Scientist: The target is a toprim domain-containing protein from an unclassified Dyadobacter.

Target sequence: MVFITIYALGLQNDSGGYELRNSCTKLASSPRDITTIDVGASTVSVFERMFDFLSYKTIMIQTVEVPENHVILNSISLFERSRSFLERHSQINLYLDRDTAGLKCSSVAKGISEKYNDASPLYDGFKDLNHWLISIT

Starting minibinder: MSRRRLARLLEALLDLNSERFIEAAAELAELLDLPFYVFSFTNDDGKISASVEDARGGGRPSERAFAALFDPDGRLVVTIRAGGSRRSVTRIV

This is the structural model for those sequences.
């Protein structure tokens, strides 16, 4: 006999679906979409997953406040959906995984517009921003 | 708020089956002012249930019915049902 409860942190995406994460599992309810956090800023930072966004906020907590918008893609396949919102900004900073798909996405984005900046060199040697943050704390 | 505090909350989220997860989610939602939700999936000797709550404790029980399964590889498969319709959850590979 086993009684087991497992938790996941959820955040609604722009279409009303839920994106769920814990350390072992990625789940989502339909519909799938990006999550936009729009505070009316002219700069936006883009994260592949929720935990990358949370890691970013940890880094920024010690920095003088500079307003920026945030986008969580929830899946690298949703980058194209994010473009209309992203390209309205004066600067777009990409914090994507340093795997084949993420690096390709960043490269393609930079070919589209000079406004895209690949910020992933910050965590060179690590799969993503979250793994890097854990390594330095 | 300090970097150490936020880092400790992120570490608490690694503990998948502890009430510490719920506490960390609530503190994180407050500190970042974001509408996080906590989903809980319970397997009681083969009886699967699921719920969702607003992380800040102001949420209400979800009326959604779920089936959450442990498969042989330890990955969760969750089906979210709303209004009699079945919605599938993406499997993590």
């Amino acid at each position: 006999m086993v009684f087991i409860t497992i938790y996941a942190l959820g955040l609604q995406n722009d279409s009303g679906g839920y994106e769920l994460r814990n350390s072992c599992t990625k789940l989502a309810s339909s519909p799938r979409d990006i999550t936009t956090i729009d505070v009316g800023a002219s700069t936006v930072s883009v994260f592949e997953r929720m935990f990358d966004f949370l890691s970013y906020k940890t880094i920024m907590i010690q920095t003088v406040e500079v307003p920026e918008n945030h986008v969580i893609l929830n899946s690298i396949s949703l980058f194209e959906r994010s473009r209309s919102f992203l390209e309205r900004h004066s600067q777009i900073n990409l914090y994507l995984d340093r795997d084949t798909a993420g690096l390709k996405c960043s490269s393609v984005a930079k070919g589209i517009s000079e406004k895209y900046n690949d910020a992933s060199p910050l965590y060179d040697g690590f799969k993503d921003l979250n793994h890097w943050l854990i390594s330095i704390t | 708020m300090s970097r150490r505090r936020l880092a400790r909350l992120l570490e608490a989220l690694l503990d998948l089956n502890s009430e510490r997860f719920i506490e960390a989610a609530a503190e994180l939602a407050e500190l970042l002012d974001l509408p996080f939700y906590v989903f809980s999936f319970t397997n009681d000797d083969g009886k699967i249930s699921a719920s969702v709550e607003d992380a800040r404790g102001g949420g209400r029980p979800s009326e959604r019915a779920f089936a959450a399964l442990f498969d042989p590889d330890g990955r969760l498969v969750v089906t979210i049902r709303a209004g009699g319709s079945r919605r599938s959850v993406t499997r993590i590979v």

Colleague: All structures and binding outcomes here are computed predictions, not measurements.

Scientist: Is the binder mutant L14->I/L32->E worth synthesizing for tighter binding?

Colleague: No, it is predicted to bind worse than the template, our best design so far, which is still the starting sequence. In the first helix, I14 keeps a backbone hydrogen bond to target S23 and adds packing on F51 and I134. In the second, E32 trades packing on target K57 for a salt bridge. But the binder shifts and its L16 loses a backbone bond to target Y7, which may outweigh those gains.

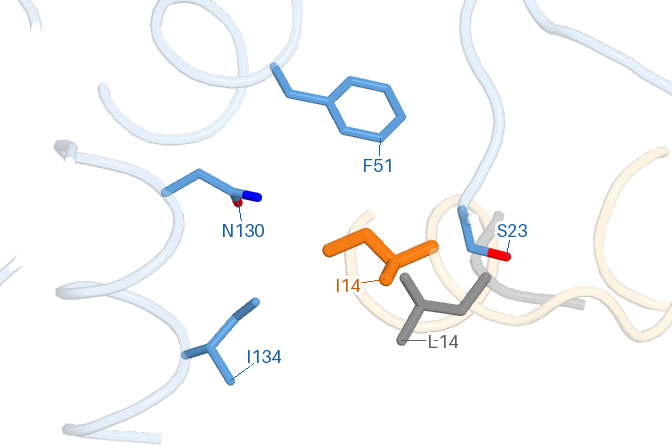
L14->I near target S23, F51 and I134, with the old side chain gray, the new one orange and target residues blue. Throughout, dashed lines are the polar contacts of just the one model drawn; some don't hold up in repeat predictions, and the text doesn't count them.

Scientist: How does L13->M/F21->Q stack up against the template?

Colleague: Behind it in predicted binding. M13 adds target L9 and L54 to the leucine's contact with F51. However, the second helix's F21 lies against target Y7, A8 and L9, and glutamine finds no lasting hold there. The binder moves, again losing the L16 backbone bond. I suspect the missing ring, though neither swap is tested alone.

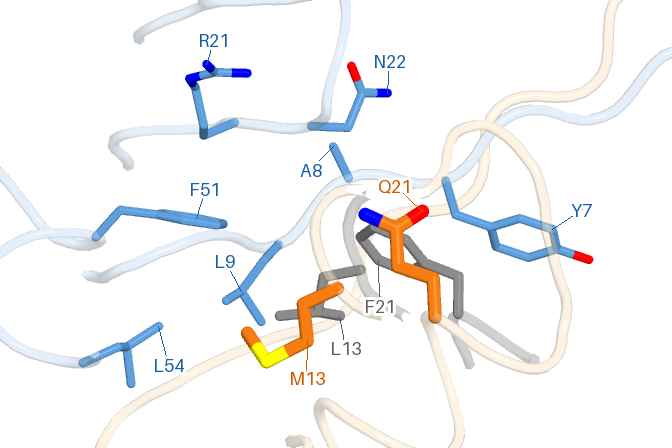
L13->M/F21->Q with target Y7, A8, L9, F51 and L54.

Scientist: Should R3->K/L34->W count as a gain in binding?

Colleague: No, it is predicted to lose binding. R3, in the first helix, rests on target T58, I61 and Q62, which lysine only grazes. Loop residue W34 keeps target I37 and F53 and adds L11, T35 and I72, but binder P35 comes off L11. The extra bulk may fit poorly, or the arginine may be missed.

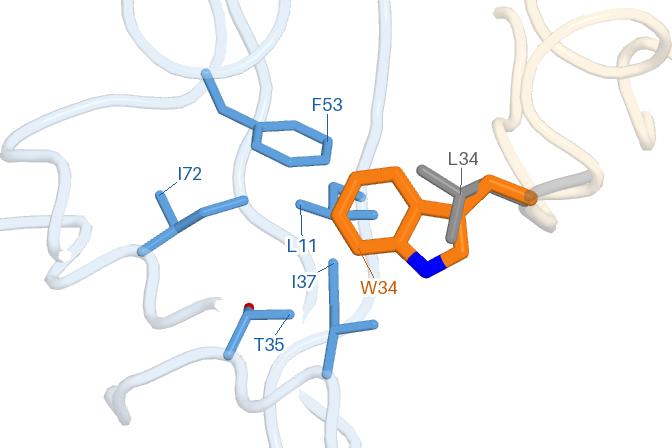
L34->W among target L11, T35, I37, F53 and I72.

Scientist: How does F36->L/D44->R change affinity?

Colleague: It probably leaves the predicted affinity unchanged. Leucine at loop position 36 covers target L9 and L11, as phenylalanine does. Position 44, in the binder's first strand, stays against target F3 despite the charge reversal. Neither the ring nor the negative charge seems essential.

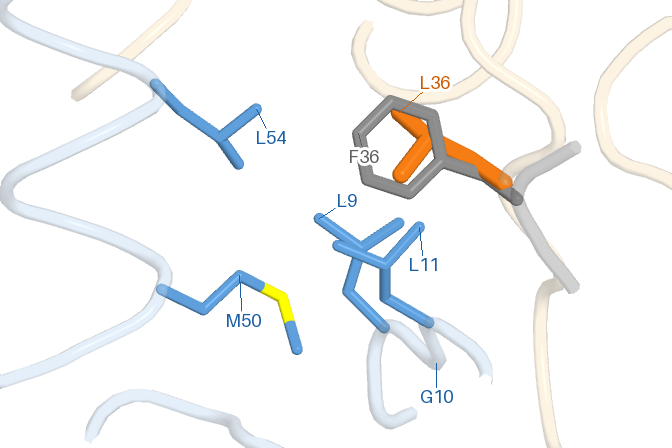
F36->L beside target L9, G10 and L11.

Scientist: What's the likely effect of L13->E/F41->L?

Colleague: Likely a large loss in predicted binding. No reliable bound structure emerges, so I can only reason from the template. There, L13 touches target F51, a hydrophobic neighbor ill suited to a charge. F41, in the first strand, bonds to the backbone of target I6 and lays its ring on L20 and L27, a space leucine may underfill. Either swap could be responsible.

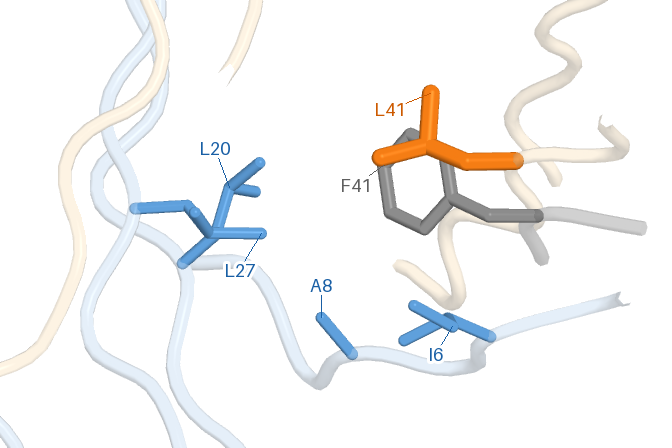
F41->L with target I6, A8, L20 and L27.

Scientist: Evaluate Y37->W/I80->K against the template.

Colleague: It is expected to match it. In the first strand, W37 keeps the backbone bond to target G10 and the packing on Y18, and also leans on G10. Position 80, in the third strand, has no persistent target contact before or after. The larger ring fits without apparent benefit.

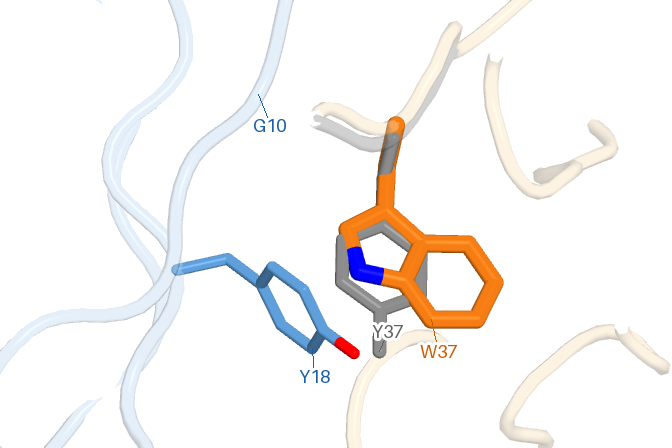
Y37->W beside target G10 and Y18.

Scientist: Would L16->Q/F21->E be worth making?

Colleague: No, it is predicted to bind worse. Loop residue L16 bonds to the backbone of target Y7 and nestles against N22, S23 and C24, whereas glutamine merely brushes S23. E21 gives up the ring's contacts with target Y7, A8 and L9, and the binder shifts. Both mutants with a polar residue at 21 fall behind, suggesting this patch prefers a hydrophobic partner.

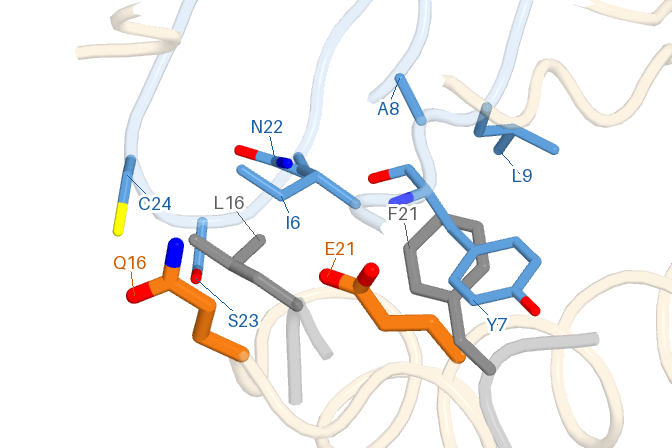
L16->Q/F21->E with target Y7, A8, L9, N22, S23 and C24.

Scientist: Where does A7->D/L76->Q stand against the template?

Colleague: Roughly level in predicted binding. Position 7, in the first helix, exchanges a faint contact with target T58 for one with T137. Loop position 76 loses a marginal touch on target L27. Both lie at the fringe, which may be why polar residues are tolerated.

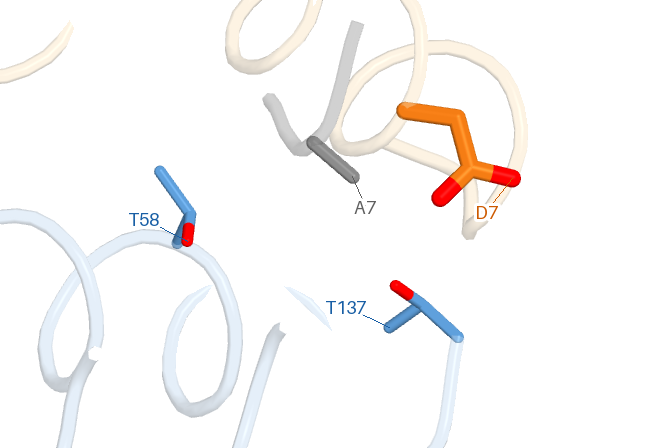
A7->D near target T58 and T137.

Scientist: Is S2->W/F36->I a gain-of-binding mutant?

Colleague: No, the prediction is neutral. At the start of the first helix, W2 settles on target I59 and Q62, where serine hardly makes contact. I36 only skims target L9 and L11, which phenylalanine covers, and the binder repositions. A gain and a loss may cancel, or both may matter little.

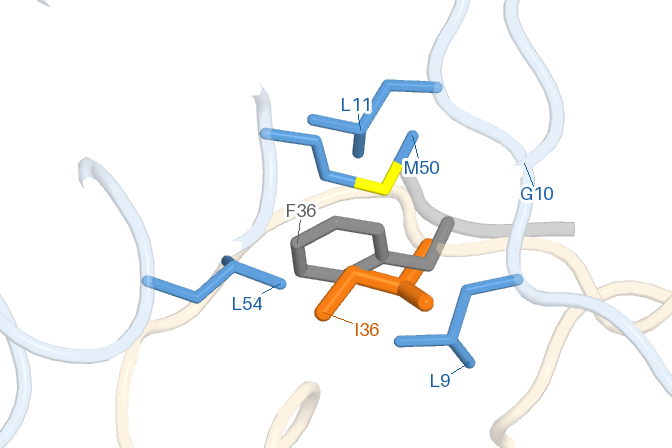
F36->I with target L9, L11 and L54.

Scientist: What does L34->R/I92->F do to affinity?

Colleague: Nothing appreciable is predicted. R34 keeps target I37 and exchanges F53 for L11, perhaps using the hydrocarbon part of its side chain. Near the binder's C terminus, F92 loses the isoleucine's contact with target T25, which appears dispensable.

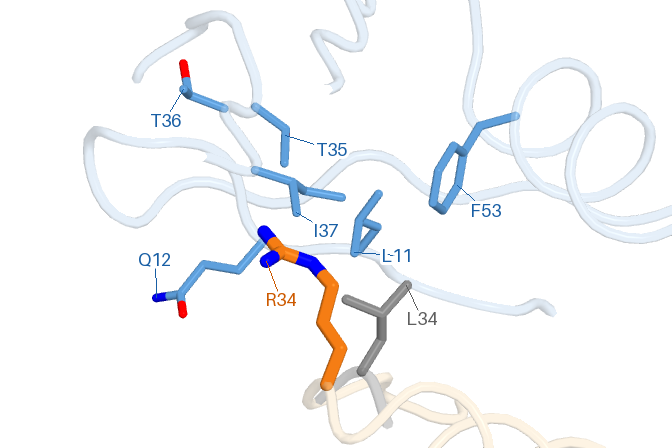
L34->R with target L11, I37 and F53.

Scientist: What should I expect from L16->F/R81->E?

Colleague: Likely a gain in predicted binding, and this mutant becomes the template. F16 keeps the backbone bond to target Y7 and the packing on N22 and C24, giving up S23 and reaching I6. Position 81, in the third strand, has no stable target contact with either residue. The ring filling more hydrophobic space is a plausible cause, though the charge reversal could contribute. Binder L69 and F70 also gain contacts, but the same ones appear in mutants that don't improve.

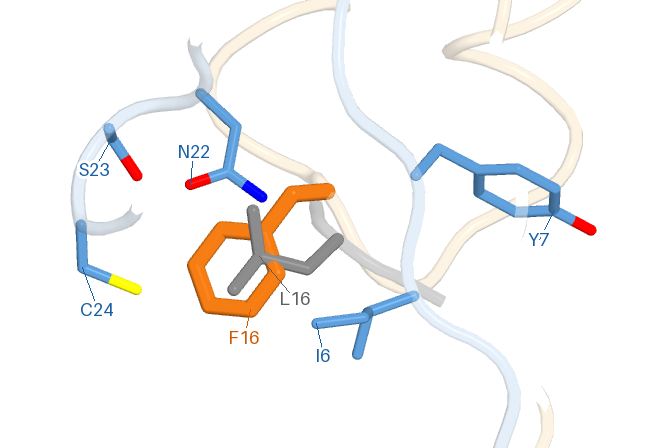
L16->F with target I6, Y7, N22, S23 and C24.

Scientist: Assess L10->R/S40->T against this template.

Colleague: It is expected to underperform, so neither swap is kept. L10, in the first helix, sits on target L54 and S55, while arginine instead hydrogen-bonds to S55 and N130. T40, in the first strand, touches target Y7 just as serine does. Binder L13 also leaves target F51, and binder T42 loses its hydrogen bond to T5. My inference is that the new polar bonds don't repay the lost hydrophobic packing.

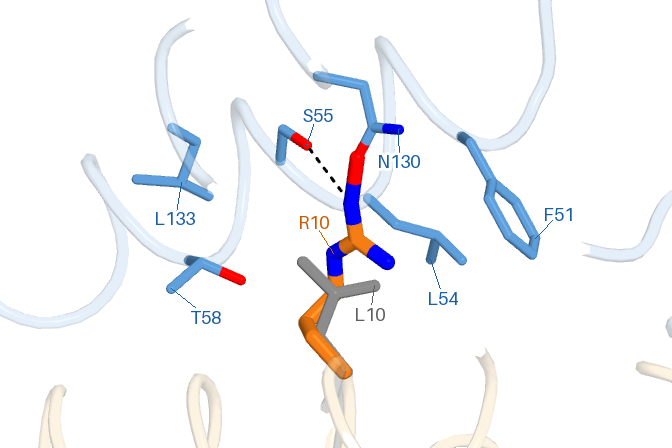
L10->R with target F51, L54, S55 and N130.

Scientist: Is Y37->L/T42->V worth synthesizing for a tighter binder?

Colleague: Probably not, as predicted binding looks unchanged. L37 preserves the backbone bond to target G10 and the packing on G10 and Y18, so an aromatic ring seems optional. Along the same strand, V42 stays on target F3 and replaces the hydrogen bond to T5 with packing, as suits a similarly shaped residue without a hydroxyl.

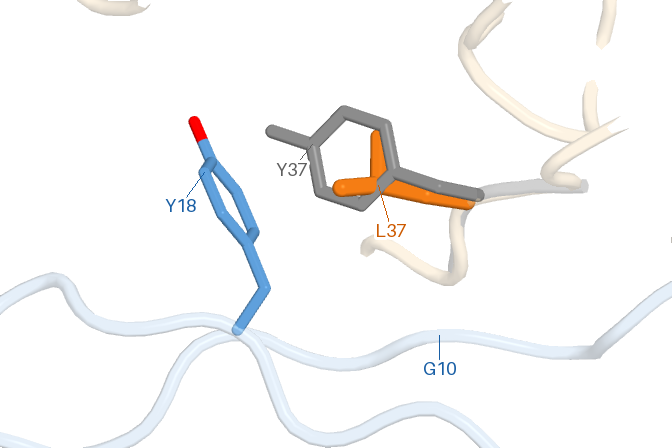
Y37->L beside target G10 and Y18.

Scientist: How does R3->A/L6->M compare with the template?

Colleague: About level in the prediction. A3 still touches target Q62 but loses the arginine's hydrogen bond to the I59 backbone. One helical turn along, M6 keeps target T58 and exchanges I61 for K57. This tolerance for losing arginine hints that W34 was the trouble in R3->K/L34->W, although the template has changed since.

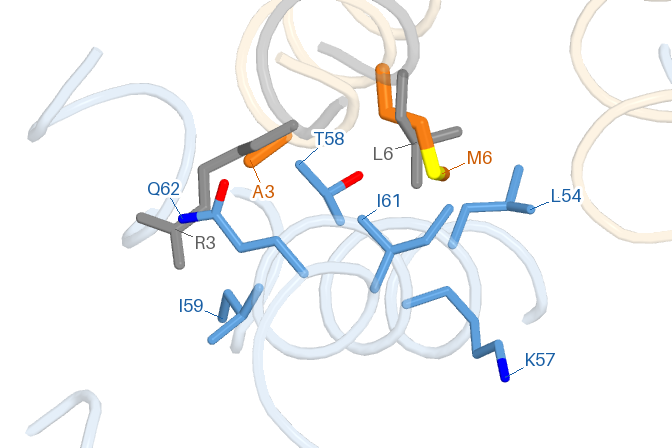
L6->M/R3->A with target K57, T58, I59, I61 and Q62.

Scientist: Does A25->P/F39->L qualify as a gain?

Colleague: No, it is predicted to lose heavily, with no dependable bound structure. In the template, A25 makes only glancing contact with target L9, but it lies within the second helix, which proline could disrupt. F39, in the first strand, bonds to the backbone of target A8 and packs on L20, where leucine would offer less surface. The two effects can't be separated.

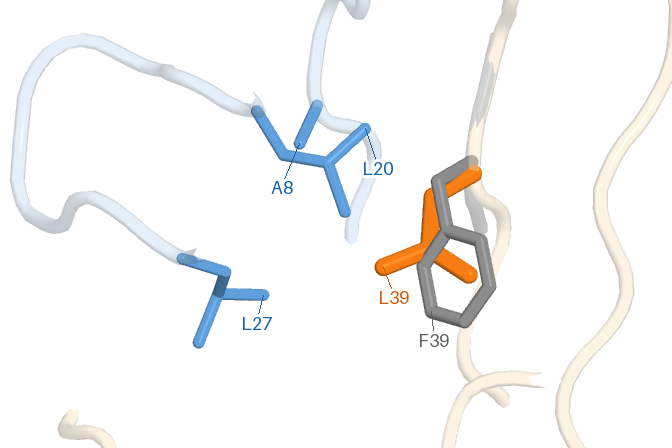
F39->L with target A8, L20 and L27.

Scientist: How does L6->A/Y37->F affect affinity?

Colleague: It is predicted to raise it, making this the template. A6 keeps target T58 but releases I61. F37, lacking the hydroxyl, retains the backbone bond to target G10 and the packing on Y18. Meanwhile, binder R3 and L10 pick up target T58, and R3 hydrogen-bonds to the I61 backbone. A smaller residue at 6 may let the helix seat better, but neither swap can be credited alone.

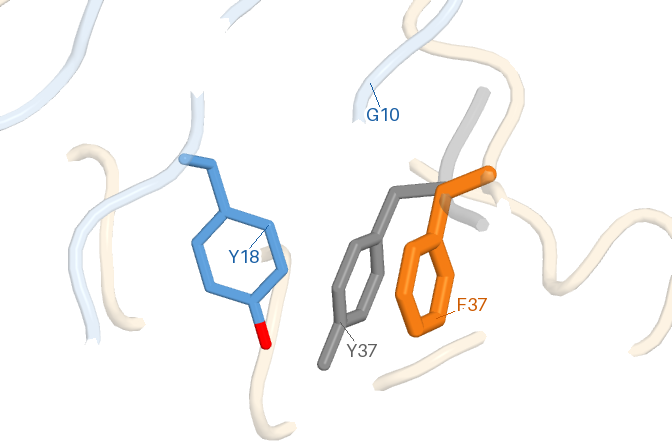
Y37->F beside target G10 and Y18.

Scientist: Which design is best overall?

Colleague: That one, carrying L6->A/L16->F/Y37->F/R81->E. It is predicted to bind far better than the start, with a confidently modelled interface. In this structure, binder E81 also forms salt bridges with target K26 and R32.

Final sequence: MSRRRAARLLEALLDFNSERFIEAAAELAELLDLPFFVFSFTNDDGKISASVEDARGGGRPSERAFAALFDPDGRLVVTIEAGGSRRSVTRIV

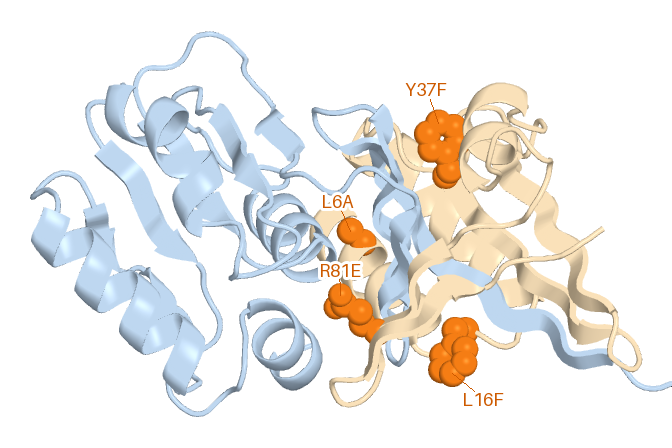
The final complex, with the target pale blue, the binder pale orange and side chains that differ from the start as orange spheres.

Scientist: So what does this target want from a binder?

Colleague: The predictions favor a strand that pairs backbone to backbone with the target, through binder positions 37, 39, 41 and 43 opposite target G10, A8, I6 and I4. Keep phenylalanine at 39 and 41, over target L20 and L27, with the caveat that each was only replaced alongside another risky swap.

They also favor hydrophobic cover from binder F16 near target I6 and C24, F21 along Y7 to L9, and L10 and L13 on the target helix bearing F51 and L54. The best design adds a small residue at 6, phenylalanine at 37 and an acidic residue at 81, facing the target's positive charges. Binder positions 7, 36, 37, 42 and 44 accept some variety.

Avoid charged or polar side chains at 10, 13, 16 and 21 and proline in the second helix, and be wary of tryptophan at 34, since each appears in a mutant predicted to bind worse. A new salt bridge or hydrogen bond is no assurance of a gain when it displaces existing packing.